# Nanobody substitutions at a charged and hydrophobic site on a DUF4332 protein

A surface that mixes charged and hydrophobic side chains asks two things of a binder: it has to cover the nonpolar groups, and it has to provide partners for any charges it screens from water. The site examined here, on a DUF4332 domain-containing protein from Candidatus Lokiarchaeota archaeon, posed this problem across helices and loops. All structures and binding outcomes below came from computation, and none was measured.

Target sequence, possibly one domain of the protein: MEIIKYLGDLLAEKLDIKPAAARGLLKLGIMDRFGPFKVLNQLNFNDYKEVIQHEVKNRLELLEISNIEAIIEWLINSLVENQSIITLGEV

Starting nanobody (VHH): QVQLVESGGGSVQAGGSLRLSCAASGVIDDILSMGWFRQAPGKQREFVAAIILAGGRTYYADSVKGRFTITRDNAKNTMYLQMDSLKPEDTAVYYCNADEPDSYSEEDQYWGQGTQVTVSS

Folding the sequences together gives this model.
């Protein structure tokens, strides 16, 4: 399972939006930081953490989502608990 | 499914200009980004330019910055690559591509058939 799919599906539930829309938000955050052609399986834990804390947060702010800080903290905790999905490829 | 159709390729002398088009059709509502890659004979395919549809941010390979401009017409679902000051090393087949939320690798993205650009000295 791709970490983006896992976190996106959780985010979709949290925001009450379609899973594809939430996964799209996460990919847009990655594209905002690294450009549209970064190979996703080369991203490490810190890369995902930085994207969530900054680029995804910015995207949520543009969408006027409430409780952004709680959502970001929850995503980071989910990333930490599931970082083995990332480390099967790299750390 | 998304279908991508390139057009606008051709032959031009060095210093000339061409404008490539990439029309997207099908289930296109979720496209996140569109871009151009190129491949010369015997070389690996290389990135040229991209545009992120939400916000319109653009990206360019160093070799084309200042000479190429990527734009998109949202009403026509068409992306353009304006290529100015063309050089012989720009000779390649140019491919349009598109990325969506459920594409997790390059092979999962959508690709056009390619259009030939030939720049003679």
């Amino acid at each position: 399972m791709e970490i983006i799919k896992y976190l996106g599906d959780l985010l979709a539930e949290k925001l009450d939006i379609k899973p594809a829309a939430a996964r799209g938000l996460l990919k847009l955050g990655i594209m905002d930081r690294f450009g549209p052609f970064k190979v996703l399986n080369q991203l490490n834990f810190n890369d995902y953490k930085e994207v969530i804390q900054h680029e995804v947060k910015n995207r949520l702010e543009l969408l006027e989502i409430s409780n952004i800080e709680a959502i970001i903290e929850w995503l980071i905790n989910s990333l930490v608990e599931n970082q083995s999905i990332i480390t099967l490829g790299e750390v | 499914q998304v279908q991508l159709v390139e057009s606008g390729g051709g032959s031009v002398q060095a210093g000339g200009s061409l404008r490539l088009s990439c029309a997207a059709s099908g289930v296109i509502d979720d496209i996140l980004s569109m871009g151009w890659f190129r491949q010369a004979p015997g070389k690996q395919r290389e990135f040229v330019a991209a545009i992120i549809l939400a916000g319109g941010r653009t990206y360019y390979a160093d070799s084309v910055k200042g000479r190429f401009t990527i734009t998109r017409d949202n009403a026509k679902n068409t992306m353009y690559l304006q290529m100015d000051s063309l050089k012989p090393e720009d000779t390649a087949v140019y491919y349009c591509n598109a990325d969506e939320p459920d594409s997790y690798s390059e092979e999962d993205q959508y690709w056009g058939q390619g259009t030939q650009v030939t720049v003679s000295s």

Numbering is sequential along each chain and follows no antibody scheme. Each candidate was made from, and compared with, the best design up to that point, called the parent.

## CDR2 and the contacts at target K27

The substitution A54->S in CDR2 made predicted binding stronger. Binder A54 had hydrogen-bonded to target R59 through its backbone, and S54 also formed a hydrogen bond with that arginine. Serine adds a hydroxyl with little bulk, which plausibly suited the charged guanidinium group better than a methyl did. This candidate became the parent.

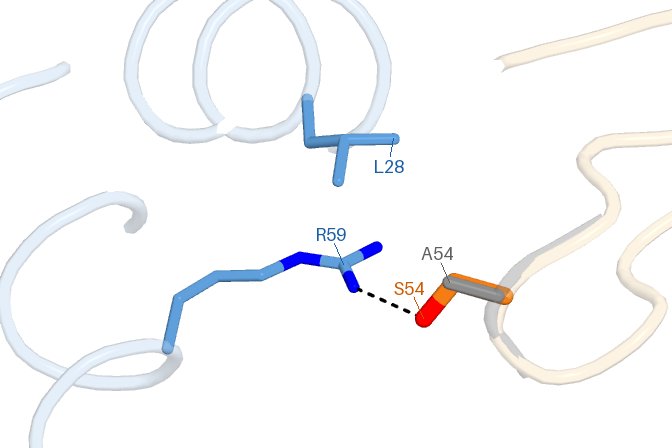
Binder A54->S near target L28 and R59, with the old side chain in gray, the new one in orange and target residues in blue. Dashes in these pictures mark polar contacts in a single prediction; the description keeps to bonds found in a majority of the models.

With D99->G in CDR3, predicted binding was weaker. Binder D99 had formed a salt bridge with target K27, whereas the glycine candidate could not be placed reliably on the target. Glycine removes the negative charge and loosens the backbone, and either change may have mattered. The parent kept D99.

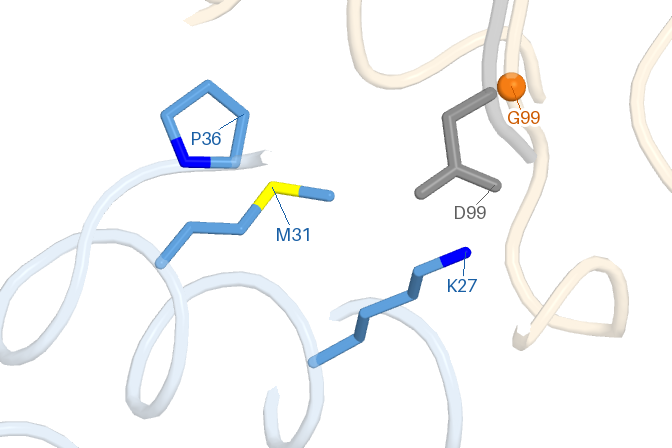
Binder D99->G with target K27, M31 and P36.

The pair I52->L + D99->Y was expected to hurt binding severely. In the parent, I52 of CDR2 lay against target M31 and binder D99 paired with target K27, but no dependable complex emerged for the candidate. Tyrosine is large and uncharged, and leucine branches differently from isoleucine. Their separate effects could not be resolved, and neither was kept.

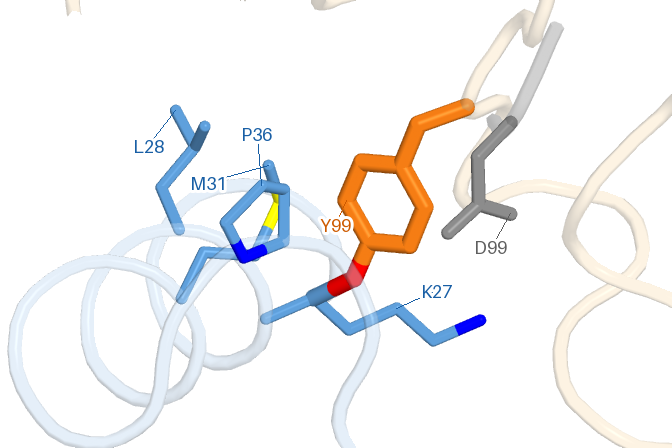
Binder D99->Y with target K27, L28, M31 and P36.

S103->L in CDR3 left predicted binding essentially unchanged. Both serine and leucine hydrogen-bonded to target K27 through the backbone, a contact that does not need the serine hydroxyl. That probably explained why a larger, nonpolar side chain was tolerated. The parent stayed as it was.

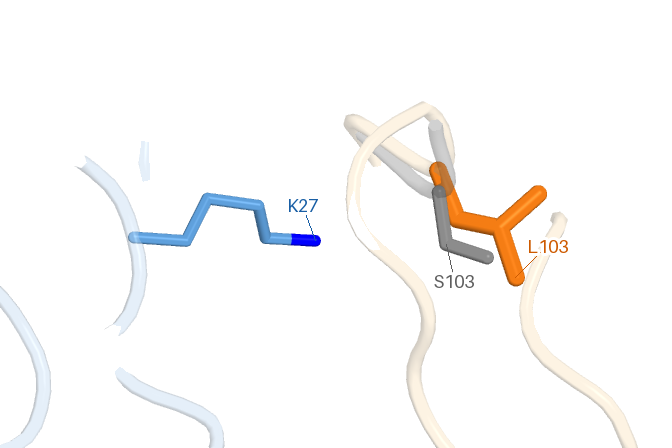
Binder S103->L beside target K27.

## CDR3 at target F37 and the target's N-terminus

Predicted binding weakened with N97->D. Binder N97 had only grazed target F37, and with aspartate the binding arrangement became uncertain. So slight a contact did not readily explain the loss. The two side chains are similar in shape, so the likelier cause was the new negative charge near a nonpolar ring. N97 was retained.

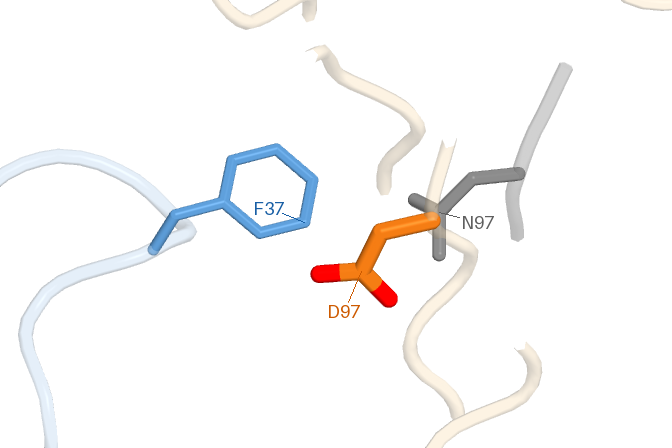
Binder N97->D beside target F37.

Y104->A, further along CDR3, also gave weaker predicted binding and was dropped. The tyrosine had rested against target E2 and I4, while alanine contacted target M1 instead. Binder S103 gained a hydrogen bond to target K27, but this apparently did not make up for the packing surface of the aromatic ring.

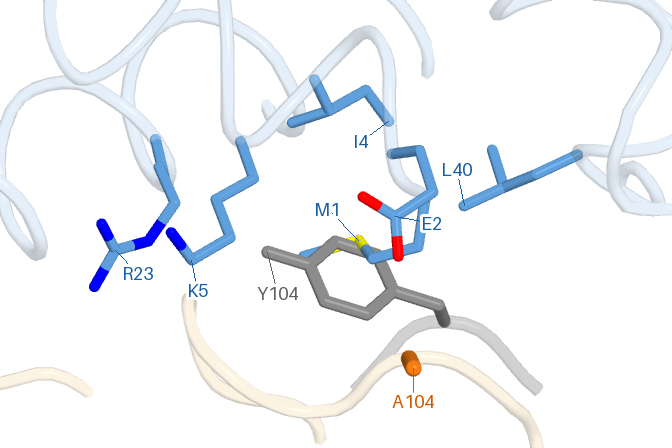
Binder Y104->A with target M1, E2, I4, K5, R23 and L40.

## Contacts along the target surface from R23 to P36

The CDR1 substitution L32->H made predicted binding much weaker. Binder L32 had nestled against the helical target residues G24, K27, L28 and M31, and the histidine candidate had no well-defined position on the target. A glycine in a helix can leave a shallow hollow that suits an aliphatic side chain. The flat, polar imidazole probably matched that surface poorly, and L32 stayed.

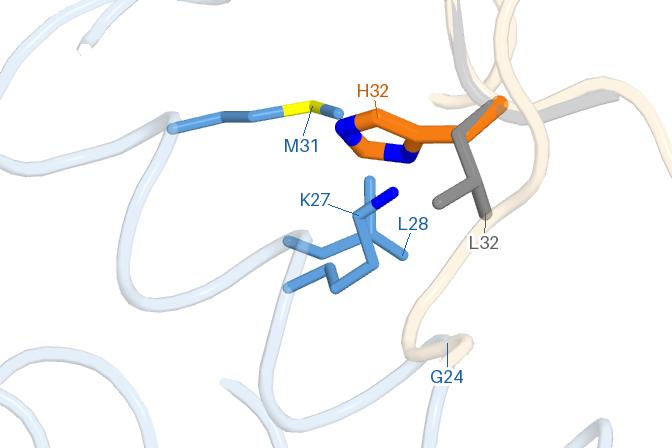
Binder L32->H, laid onto the parent's pose, with target G24, K27, L28 and M31.

At the neighbouring binder position, S33->A was expected to help binding. The parent's serine made only marginal contact with target M31 and P36, whereas alanine packed against M31. Binder I52 also gained contact with target P36, and binder Q109 with target F37. Removing a hydroxyl from beside nonpolar residues may have let the surfaces settle closer together. A33 was carried forward.

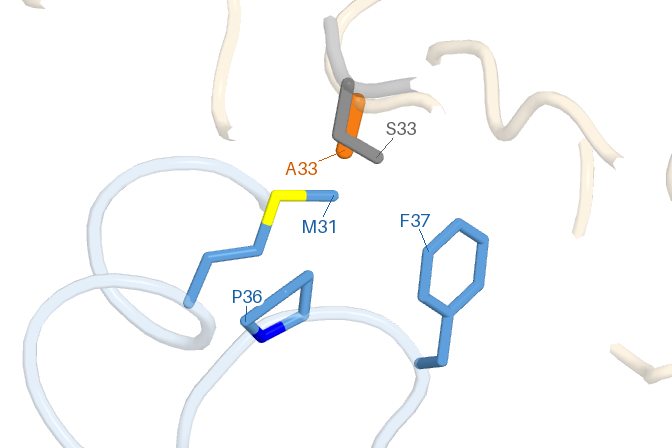
Binder S33->A with target M31, P36 and F37.

I52->Y led to weaker predicted binding. The tyrosine kept the isoleucine's contacts with target M31 and P36 and reached target L28. It also hydrogen-bonded to the backbone of target M31 and D32 and to the D32 side chain. However, binder A33 and D99 both lost their packing against target M31, and binder S54 lost its hydrogen bond to target R59. The larger ring seemed to gain its contacts at its neighbours' expense, and I52 was kept.

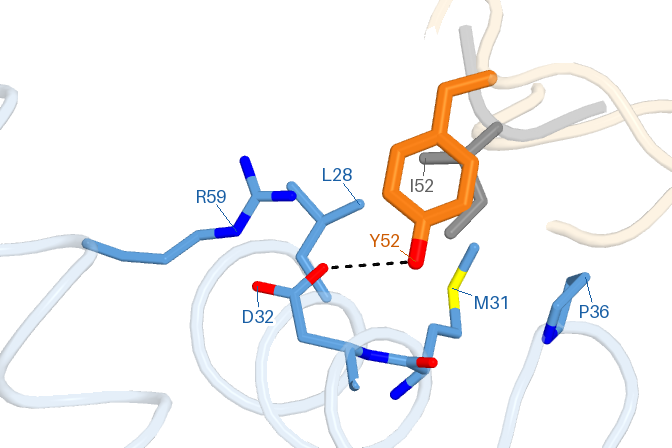
Binder I52->Y with target L28, M31, D32, P36 and R59.

For Y59->S + D102->M, predicted binding was far weaker. Y59 in CDR2 had covered target G35 and P36, and D102 in CDR3 had formed a salt bridge with target R23. The candidate's own contacts were too uncertain to describe. It lacked both an aromatic face against the target loop and a complementary charge, so the loss could not be assigned to either substitution. Both were discarded.

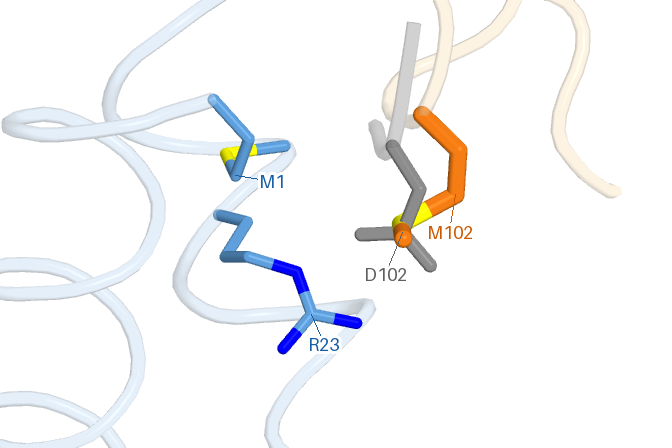
Binder D102->M with target M1 and R23.

## CDR3 between target K27 and F37

Q109->L in CDR3 strengthened predicted binding. Glutamine and leucine both packed against target F37, but leucine offers the ring a purely hydrocarbon surface, with no amide to strip of water. That closer chemical match probably outweighed the loss of contact between binder I52 and target P36. The candidate became the parent.

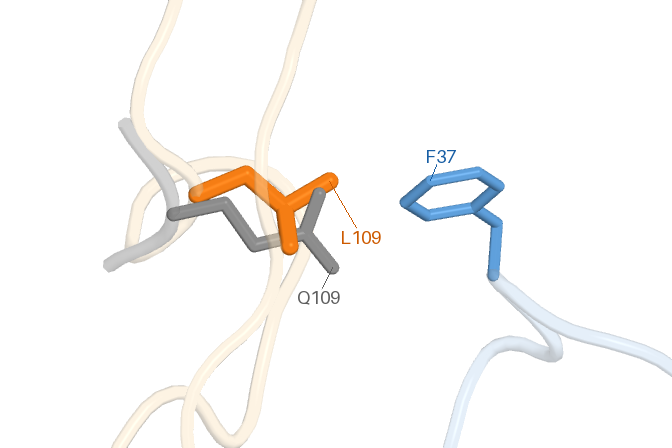
Binder Q109->L beside target F37.

S103->L, made again in a parent that now carried A33 and L109, gave stronger predicted binding and was adopted. The backbone hydrogen bond to target K27 persisted, and the gains appeared in CDR2. Binder I52 regained target P36, while binder R57 and Y59 hydrogen-bonded to the backbone of target D32 and M31, respectively. The leucine's own contact did not explain the improvement, which may have reflected a small shift in how the nanobody sat. Its earlier neutral result suggested that the effect depended on the surrounding sequence.

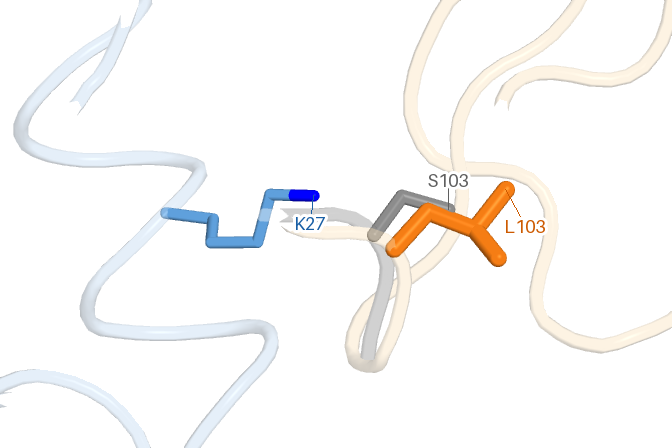
Binder S103->L beside target K27.

With D99->M, predicted binding fell sharply. In this parent, D99 paired with target K27 and also touched target M31 and F37, but the methionine candidate yielded no trustworthy arrangement. Although methionine could in principle suit those nonpolar neighbours, it cannot balance the lysine's charge. Every candidate that replaced D99 had fared worse, consistent with a need for the salt bridge, and the aspartate remained.

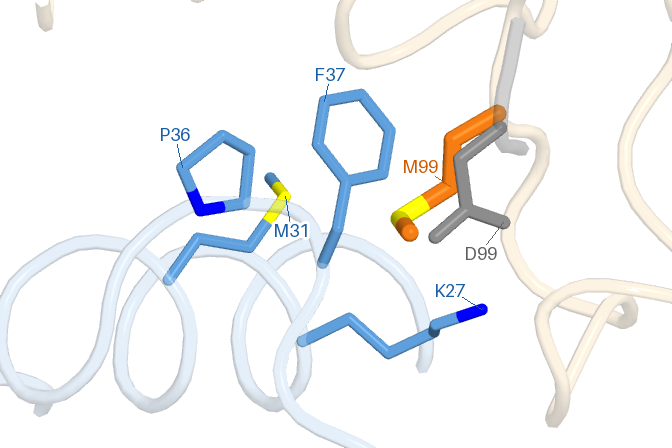
Binder D99->M with target K27, M31, P36 and F37.

Together, E100->T + E106->I in CDR3 were expected to help binding. Binder T100 preserved the backbone hydrogen bond that E100 had made to target K27. Binder E106 had lacked any consistent contact, while I106 brushed target F37. Binder A33 and framework F47 gained packing against that same ring, and binder D99 lost it. Shedding negative charges that formed no salt bridge with the target may have eased this repacking, but neither substitution was tested alone. Both were carried forward.

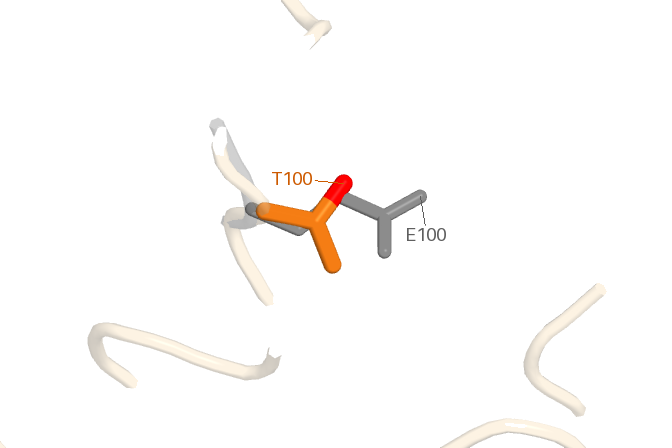
Binder E100->T, with no target residue near enough to be drawn.

## The surfaces around target G24 and I4

L32->F + N97->V made predicted binding much weaker. Binder F32 still met target K27, L28 and M31 but lacked the leucine's contact with target G24. Binder V97 lay against target F37, as N97 did in this parent, and binder D99 lost contact with target M31. The rigid phenyl ring may have fitted the helix poorly, or valine may have disturbed the base of CDR3. The pair did not distinguish these possibilities and was set aside.

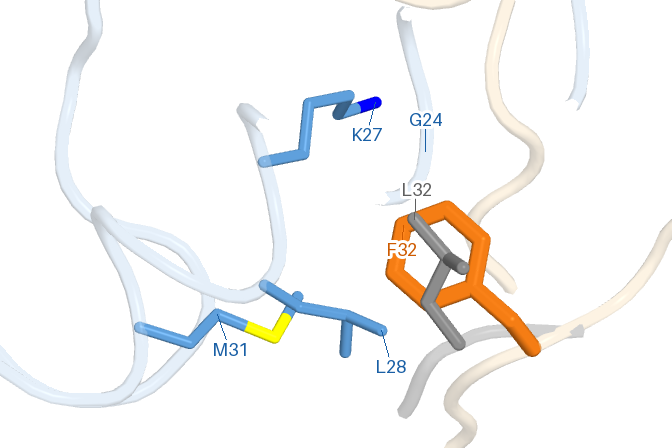
Binder L32->F with target G24, K27, L28 and M31.

The single substitution L32->Q was expected to hurt binding. Glutamine hydrogen-bonded to the backbone of target G24 and packed against G24 and L28, but gave up the leucine's contacts with target K27 and M31. Elsewhere, binder P101 lost target R23 and binder Y104 gained target L40. As with histidine, a polar side chain appeared to be a poor replacement on this surface, even with a hydrogen-bond partner available. The parent kept L32.

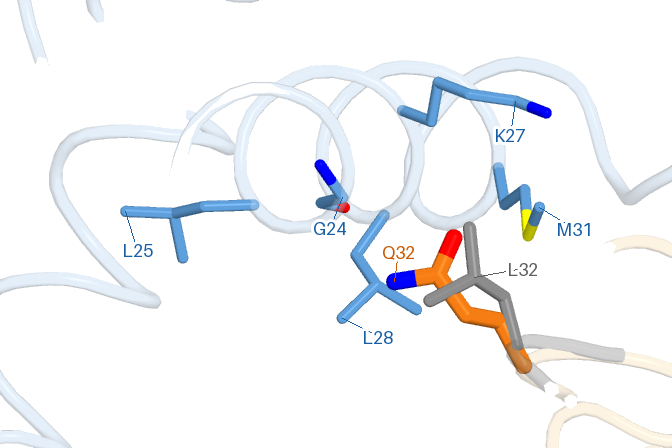
Binder L32->Q with target G24, L25, K27, L28 and M31.

Y104->W weakened predicted binding and was not adopted. The parent's tyrosine lay against target E2, I4 and K5. Tryptophan kept I4 and K5, lost E2, and reached target M1 and R23. Alanine had also lost E2, so the position seemed to reward the particular fit of tyrosine more than side-chain size.

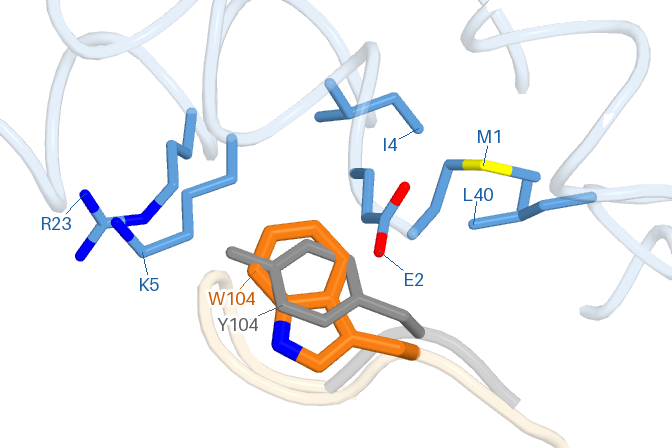
Binder Y104->W with target M1, E2, I4, K5, R23 and L40.

## The interface as a whole

The best design carried S33->A + A54->S + E100->T + S103->L + E106->I + Q109->L. Its predicted binding was much stronger than that of the starting nanobody, and its interface was modelled with confidence.

Final sequence: QVQLVESGGGSVQAGGSLRLSCAASGVIDDILAMGWFRQAPGKQREFVAAIILSGGRTYYADSVKGRFTITRDNAKNTMYLQMDSLKPEDTAVYYCNADTPDLYSIEDLYWGQGTQVTVSS

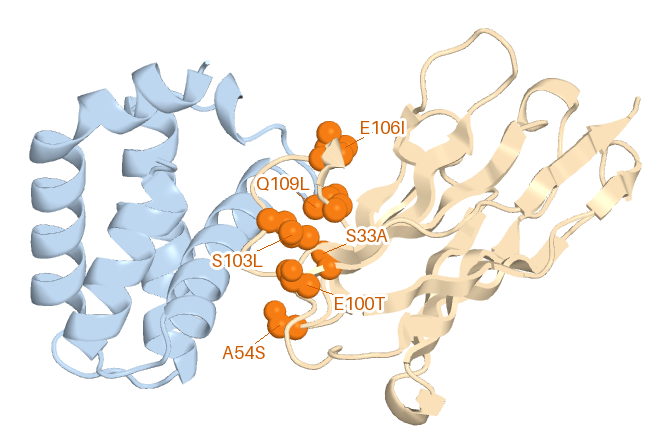
The whole final complex, with the target in pale blue, the binder in pale orange and side chains that differ from the start as orange spheres.

The predictions favored a binder with compact nonpolar side chains over the target's hydrophobic residues. Binder L32 covered the helix around target G24 and L28, binder A33 and I52 met target M31, and binder L109 joined framework F37 and F47 against target F37. Tyrosines extended the packing, with binder Y59 over target G35 and P36 and binder Y104 at the target's N-terminus.

For the basic residues, the favored design paired binder D99 with target K27, binder D102 with target R23, and the small polar binder S54 with target R59. Support for D99 was more direct than for D102 or Y59, which were changed only together. Binder positions 100 and 103 held target K27 through the backbone and accepted different side chains.

The predictions argued against polar residues at binder position 32, loss of the acid at 99, a new acid at 97, a bulky ring at 52, and either shrinking or enlarging Y104. Added hydrogen bonds were not expected to help where they displaced existing packing around target M31.